# Fitting a nanobody to the helices of an IS110-like transposase

A methionine, flexible and nonpolar, sits on a largely helical surface of our target, an IS110-like transposase N-terminal domain-containing protein from Cyanophyceae. The binder is a nanobody, numbered sequentially along its chain rather than by an antibody scheme. All structures and outcomes here are computed, not measured.

Target sequence: MTKQWIGIDVSKKRLDIYIRPTGEAFSCDNTPAEIAQLVERLKTKNPTLVVLEATGKLHIEAATAIANAGIAIAVINPRQIRDFARAAGKLAKTDAIDAQILAHFAEVMQPSVRPLPSEQTQKLNDLVTRGSNAIL

Starting nanobody: QLQLVESGGGLVQAGGSMRLSCAASGTIIGILVGWHRQAPGKQRELVAKIFGDVTKLDDSVKGRFTISRDNTKNTVYLQMNSLKVEDTAVYYCAADGFRPGSETYWGQGTQVTVSS

Backbone model:
Amino acid sequence: MTKQWIGIDVSKKRLDIYIRPTGEAFSCDNTPAEIAQLVERLKTKNPTLVVLEATGKLHIEAATAIANAGIAIAVINPRQIRDFARAAGKLAKTDAIDAQILAHFAEVMQPSVRPLPSEQTQKLNDLVTRGSNAIL
Amino acid sequence: QLQLVESGGGLVQAGGSMRLSCAASGTIIGILVGWHRQAPGKQRELVAKIFGDVTKLDDSVKGRFTISRDNTKNTVYLQMNSLKVEDTAVYYCAADGFRPGSETYWGQGTQVTVSS
Repeated sequence: MTKQWIGIDVSKKRLDIYIRPTGEAFSCDNTPAEIAQLVERLKTKNPTLVVLEATGKLHIEAATAIANAGIAIAVINPRQIRDFARAAGKLAKTDAIDAQILAHFAEVMQPSVRPLPSEQTQKLNDLVTRGSNAIL
Repeated sequence: QLQLVESGGGLVQAGGSMRLSCAASGTIIGILVGWHRQAPGKQRELVAKIFGDVTKLDDSVKGRFTISRDNTKNTVYLQMNSLKVEDTAVYYCAADGFRPGSETYWGQGTQVTVSS
């Protein structure tokens, strides 16, 4: 079976999704309702790994929902994604290309995921931690 | 062409520790570097890989091995703790080009033997 690697580019209003190797791409609003629909759609893909980058707090709701659904997800430091993009010969300025780079990063690096934190641990981390946290 | 030289292998008792080094002939910045191993009679398998600060360890070595890099020395390290007889293998360093048309470069390997 061909493994599927998913990149999600997060902005304030929008999530952009790209799936390797199929090349499927789509977008949704960065809202709770659209995120719930996104999670159900991702389940149908049986993804091997989802990657997104830390974007302040903008990524947390989507990353949490995906992890809670049992989908493997890694949250990556933006500097590492930019370094990867440069190494891969990509200097993309569009959101679609950014999700492509994240999917490519997922495939190439297969970064480790962390165990899903408990609800209490997750709330505490949100209150006291300002750095990114990897969410399973 | 990037050249890779592994060092640090040898004989160690089970439960012991060992650090392998992979010295590159040029910059490892922007290069995916991995450690692989091949035990007698087995296929070569990925042990760990690193790009920048991002790492991946095979499940069989999680909690016992770590991978790191020193960009000033163009060197990647594999720290191996709590070694088991099952870790006995030839360990290879690889630099992987993930651009289209890129080749993987392999070192010649270093033997690690874990005695009971």

That methionine is the target's M109. Each round mutates the baseline, meaning the best nanobody so far.

## Round 1: K to L at position 49, F to H at position 51

In CDR2, K49 hydrogen-bonds to the backbone of target V108 and touches M109, while F51 rests against target D83, F84, A87 and M109. The variant comes out far behind in the prediction and cannot be placed reliably. Losing a hydrogen bond, making the ring more polar, or both could be responsible.

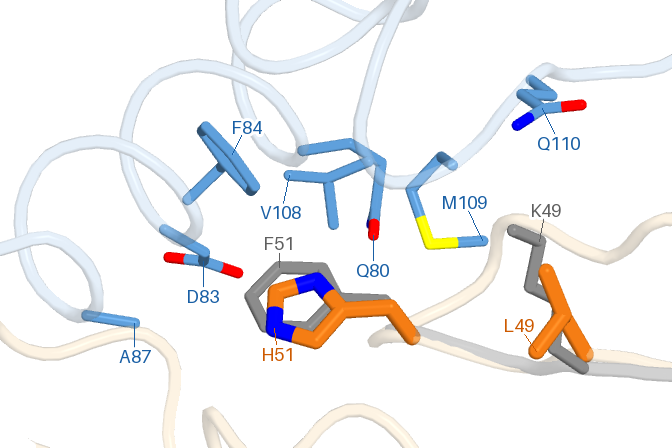
K to L at 49 and F to H at 51 are overlaid on the earlier pose near target F84, V108 and M109, with old side chains gray, new ones orange and target residues blue. Throughout, dashed lines are the polar contacts of just the one model drawn; only those that persist from model to model count as bonds in the text.

## Round 2: D to N at position 53, R to F at position 99

The backbone of D53 in CDR2 hydrogen-bonds to target Q80. R99 in CDR3 bonds to the backbone of target A87 and touches A88. The pair is inferior by the score, with no dependable pose. Phenylalanine's side chain cannot donate hydrogen bonds, which may contribute.

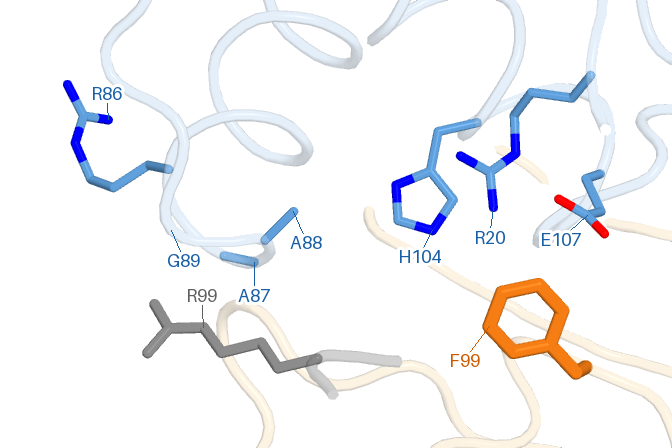
R to F at 99 is overlaid on the earlier pose near target A87 and A88.

## Round 3: K to W at position 49, F to L at position 98

K49 bonds to the target's V108 backbone, and F98 in CDR3 contacts target F84, A88 and V108. These mutations are predicted to impair binding greatly. No clear pose emerges. Tryptophan may be too bulky for the lysine's place, but neither mutation is isolated here.

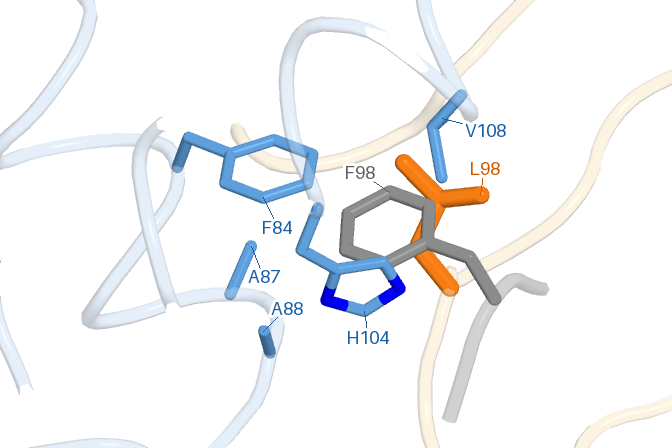
F to L at 98 is overlaid on the earlier pose beside target F84, A88 and V108.

## Round 4: K to L at position 56, R to N at position 99

K56 in CDR2 lies against target Q110, and R99 engages target A87 and A88. The variant is superior by the score, and both mutations enter the baseline.

The pose shifts. L56 touches target M109 and Q110, while N99 and the F98 backbone hydrogen-bond to target H104. K49 loses its packing against target M109, as does F98 against target V108. The gain could reflect either the added nonpolar contact or the new bonds.

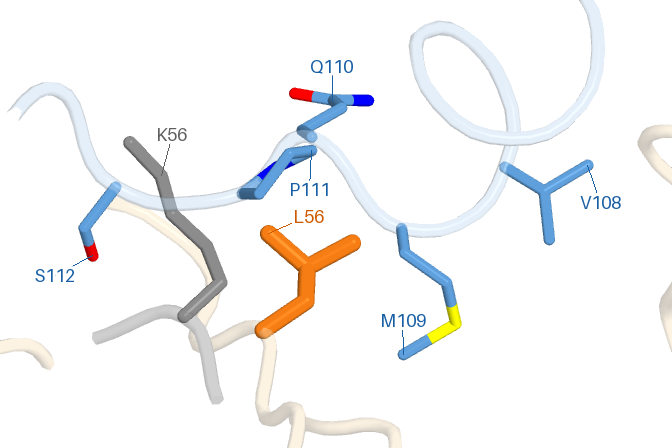
K to L at 56 is shown with target M109 and Q110.

## Round 5: D to Y at position 53, G to M at position 97

D53 now only grazes target Q80, and G97 in CDR3 hardly reaches target V108. The pair is far inferior by the score, and its placement is uncertain. Both side chains grow, so crowding is plausible, as is a loss of the backbone freedom glycine allows.

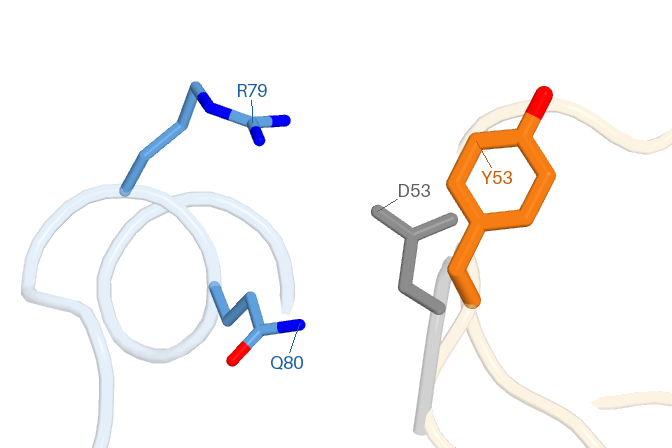
D to Y at 53 is overlaid on the earlier pose near target R79 and Q80.

## Round 6: L to R at position 56, F to L at position 98

L56 contacts target M109 and Q110. F98 covers target F84, A87 and A88, and its backbone bonds to H104. The prediction is about level, so the baseline stays.

R56 keeps leucine's contacts and adds a hydrogen bond to the target's V108 backbone. L98 preserves the packing but lacks the bond to target H104. The mutations may offset each other, or each may matter little here.

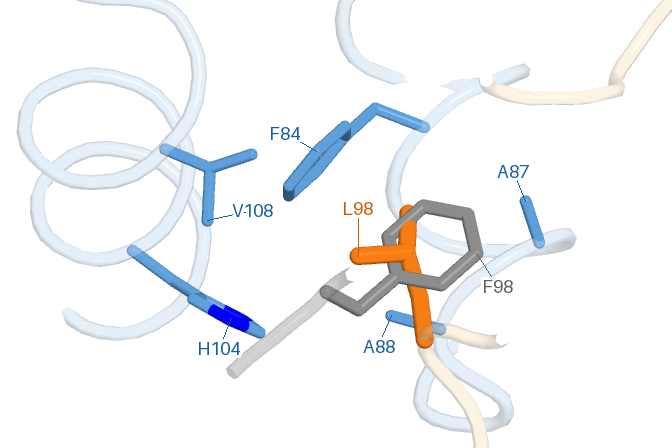
F to L at 98 is shown with target F84, A87, A88 and H104.

## Round 7: L to I at position 56

L56 still sits against target M109 and Q110. Its isomer is predicted to impair binding and yields no trustworthy pose. Isoleucine branches next to the backbone, unlike leucine, lysine or arginine, suggesting that shape matters here beyond hydrophobicity.

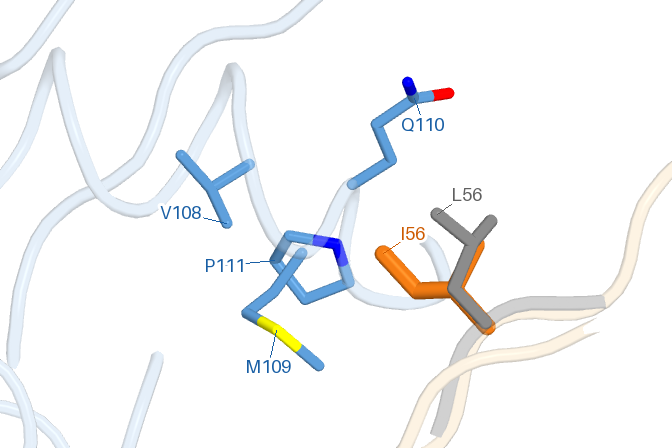
L to I at 56 is overlaid on the earlier pose near target M109 and Q110.

## Round 8: F to L at position 98, N to R at position 99

F98 lies over target F84, A87 and A88, and both its backbone and N99 bond to target H104. This combination comes out ahead in the prediction and becomes the baseline.

L98 retains the packing, while R99 bonds to the target's R86 backbone and touches A88 and G89. Arginine's reach may suit the backbone carbonyls exposed at a helix end. The bonds to target H104 appear dispensable.

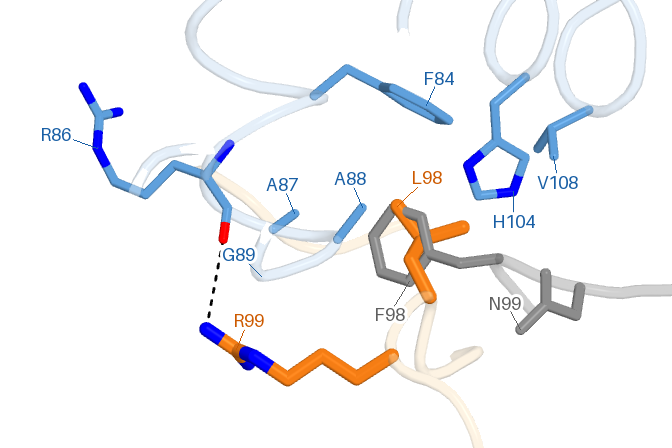
F to L at 98 and N to R at 99 are shown with target F84, R86, A88 and G89.

## Round 9: F to W at position 51, G to Q at position 52

F51 nestles among target D83, F84, A87 and M109, while neighboring G52 has no consistent partner. The variant falls far behind in the prediction, without a reliable pose. The larger ring may not fit, or glutamine may disturb the CDR2 turn.

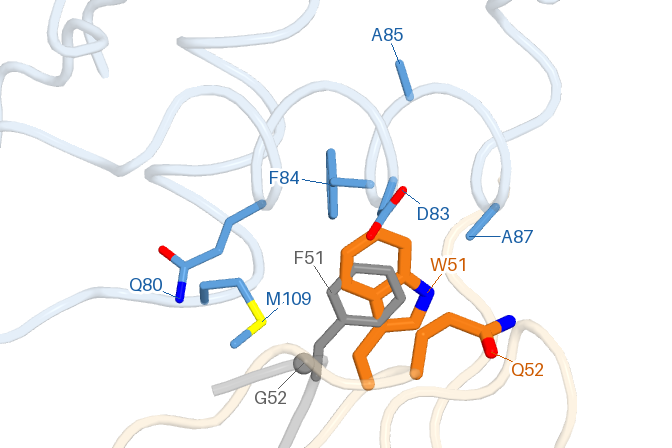
F to W at 51 and G to Q at 52 are shown near target D83, F84 and M109.

## Round 10: L to Y at position 98, R to N at position 99

L98 meets target F84, A87 and A88, and R99 engages target R86, A88 and G89. The result is far inferior by the score.

In a shifted pose, Y98 lies on target H104 and V108, and N99 merely brushes target R20 and H104. F51 trades target D83 for A88. CDR3's departure from the helix end probably contributes to the loss.

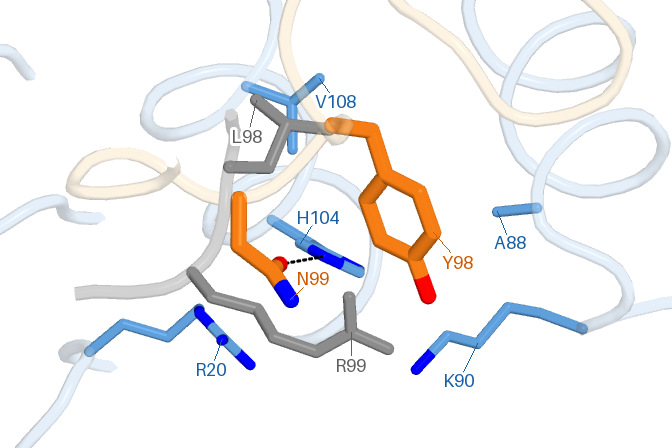
L to Y at 98 and R to N at 99 appear near target R20, H104 and V108, with the old binder overlaid on the new pose.

## Round 11: G to Y at position 52, D to I at position 53

G52 makes no stable contact, and D53 just reaches target Q80. The mutations are predicted to impair binding severely. With no credible pose, contacts cannot explain this, though two bulky residues might strain the turn.

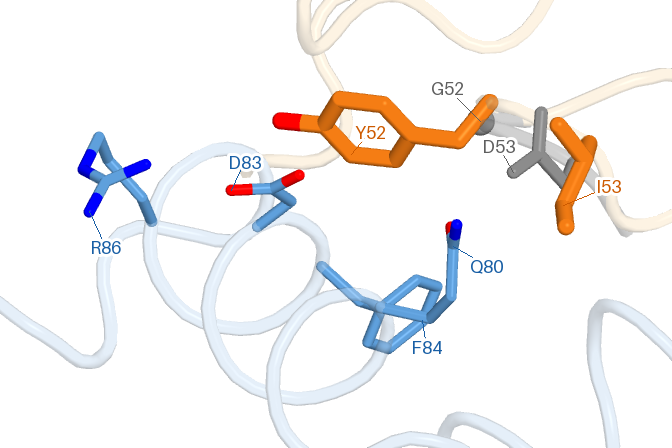
G to Y at 52 and D to I at 53 are overlaid on the earlier pose near target Q80 and D83.

## Round 12: F to K at position 51, L to I at position 98

F51 and L98 both press against target F84 and A87, with F51 also reaching D83 and M109, and L98 reaching A88. The variant comes out far behind in the prediction, its pose unresolved. Burying a charge in this mostly nonpolar patch is probably costly, although isoleucine may share the blame.

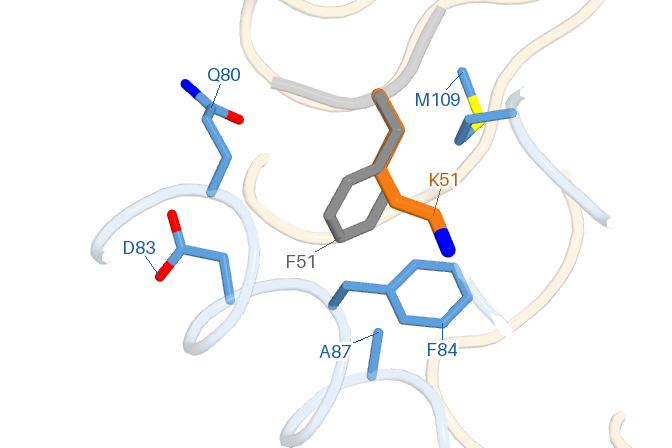
F to K at 51 is overlaid on the earlier pose among target D83, F84, A87 and M109.

## Round 13: L to V at position 32

L32 in CDR1 touches target M109. The mutation is predicted to improve binding and is carried forward. V32 touches the same methionine, so the contacts leave the gain unexplained. A shorter side chain may simply fit more easily.

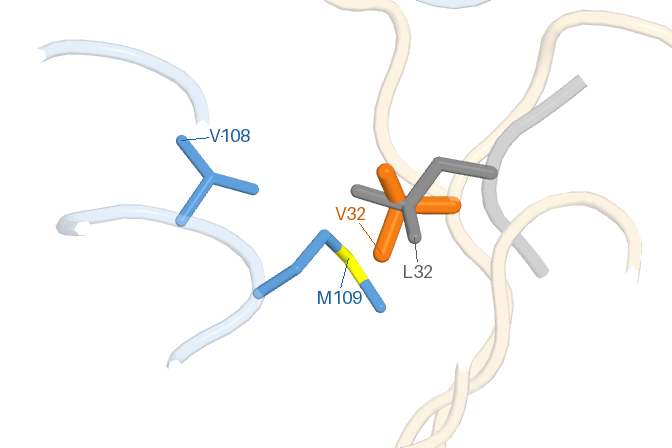
L to V at 32 is shown with target V108 and M109.

## Round 14: I to V at position 50, L to K at position 56

I50 in CDR2 skims target M109, and L56 now rests on target Q110. The variant is roughly tied by the score and is not adopted.

Both replacements keep those contacts. K49 regains packing against target M109, and D53 its backbone bond to target Q80. Extra contacts do not guarantee a better prediction.

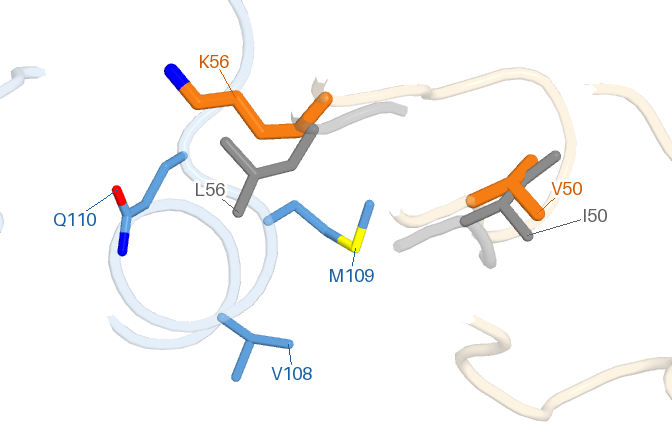
I to V at 50 and L to K at 56 are shown with target M109 and Q110.

## Round 15: L to F at position 98

L98 contacts target F84, A87, A88 and V108. Restoring phenylalanine is predicted to impair binding greatly.

F98 exchanges target A87 for H104. Elsewhere, binder V54, L56 and R99 lose their packing against target Q80, Q110 and A88, respectively. The ring seems to unsettle the wider interface. This single mutation supports leucine in the present baseline, although round 6 suggests the advantage depends on context.

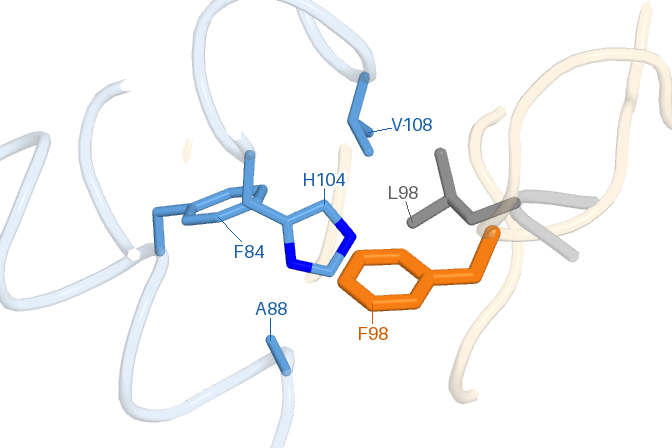
L to F at 98 appears near target F84, A88, H104 and V108, with the old binder overlaid on the new pose.

## Round 16: G to V at position 52, T to V at position 55

In CDR2, G52 lacks a regular partner and T55 only grazes target M109. The pair is superior by the score, and both mutations are kept.

V52 brushes target D83, V55 remains marginal at target M109, and D53 now packs against target Q80. The valines may help shape the loop, but neither can be credited alone.

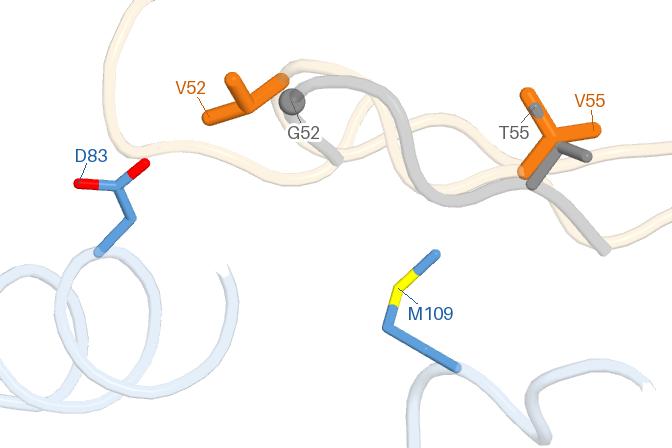
G to V at 52 and T to V at 55 are shown with target D83 and M109.

## What this target wants from a binder

The round 16 design is the overall best, far superior to the start by the score, with moderate confidence in its modelled interface. It differs from the start by V32, V52, V55, L56 and L98.

Final nanobody: QLQLVESGGGLVQAGGSMRLSCAASGTIIGIVVGWHRQAPGKQRELVAKIFVDVVLLDDSVKGRFTISRDNTKNTVYLQMNSLKVEDTAVYYCAADGLRPGSETYWGQGTQVTVSS

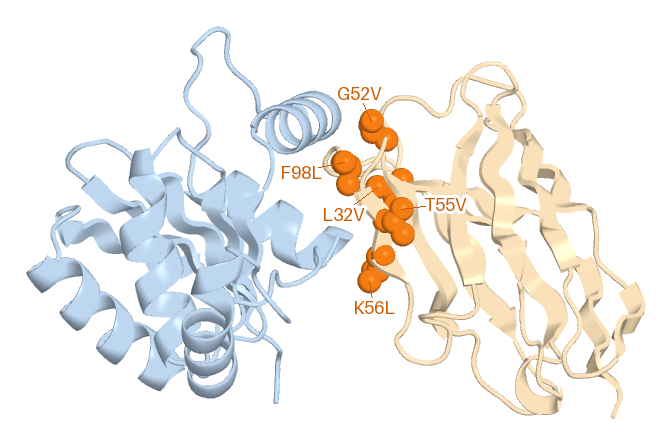
The final complex shows the target in pale blue and the binder in pale orange, with side chains that differ from the start as orange spheres.

The predictions favor nonpolar coverage of target M109 and the F84, A87 and A88 patch. Binder F51 bridges the two, V32, V54 and L56 surround the methionine, and L98 covers the patch. They also favor keeping polar partners nearby: K49 for the target's V108 backbone, D53 for target Q80, and the long R99 beside target A88. Valines at 52 and 55 are favored as a pair.

The clearest things to avoid are isoleucine at 56, where lysine and arginine appear tolerated, and phenylalanine at 98 in the later baseline. The predictions also disfavor every tested replacement of K49, F51 or D53, and large residues at 52, though that evidence comes entirely from paired mutations.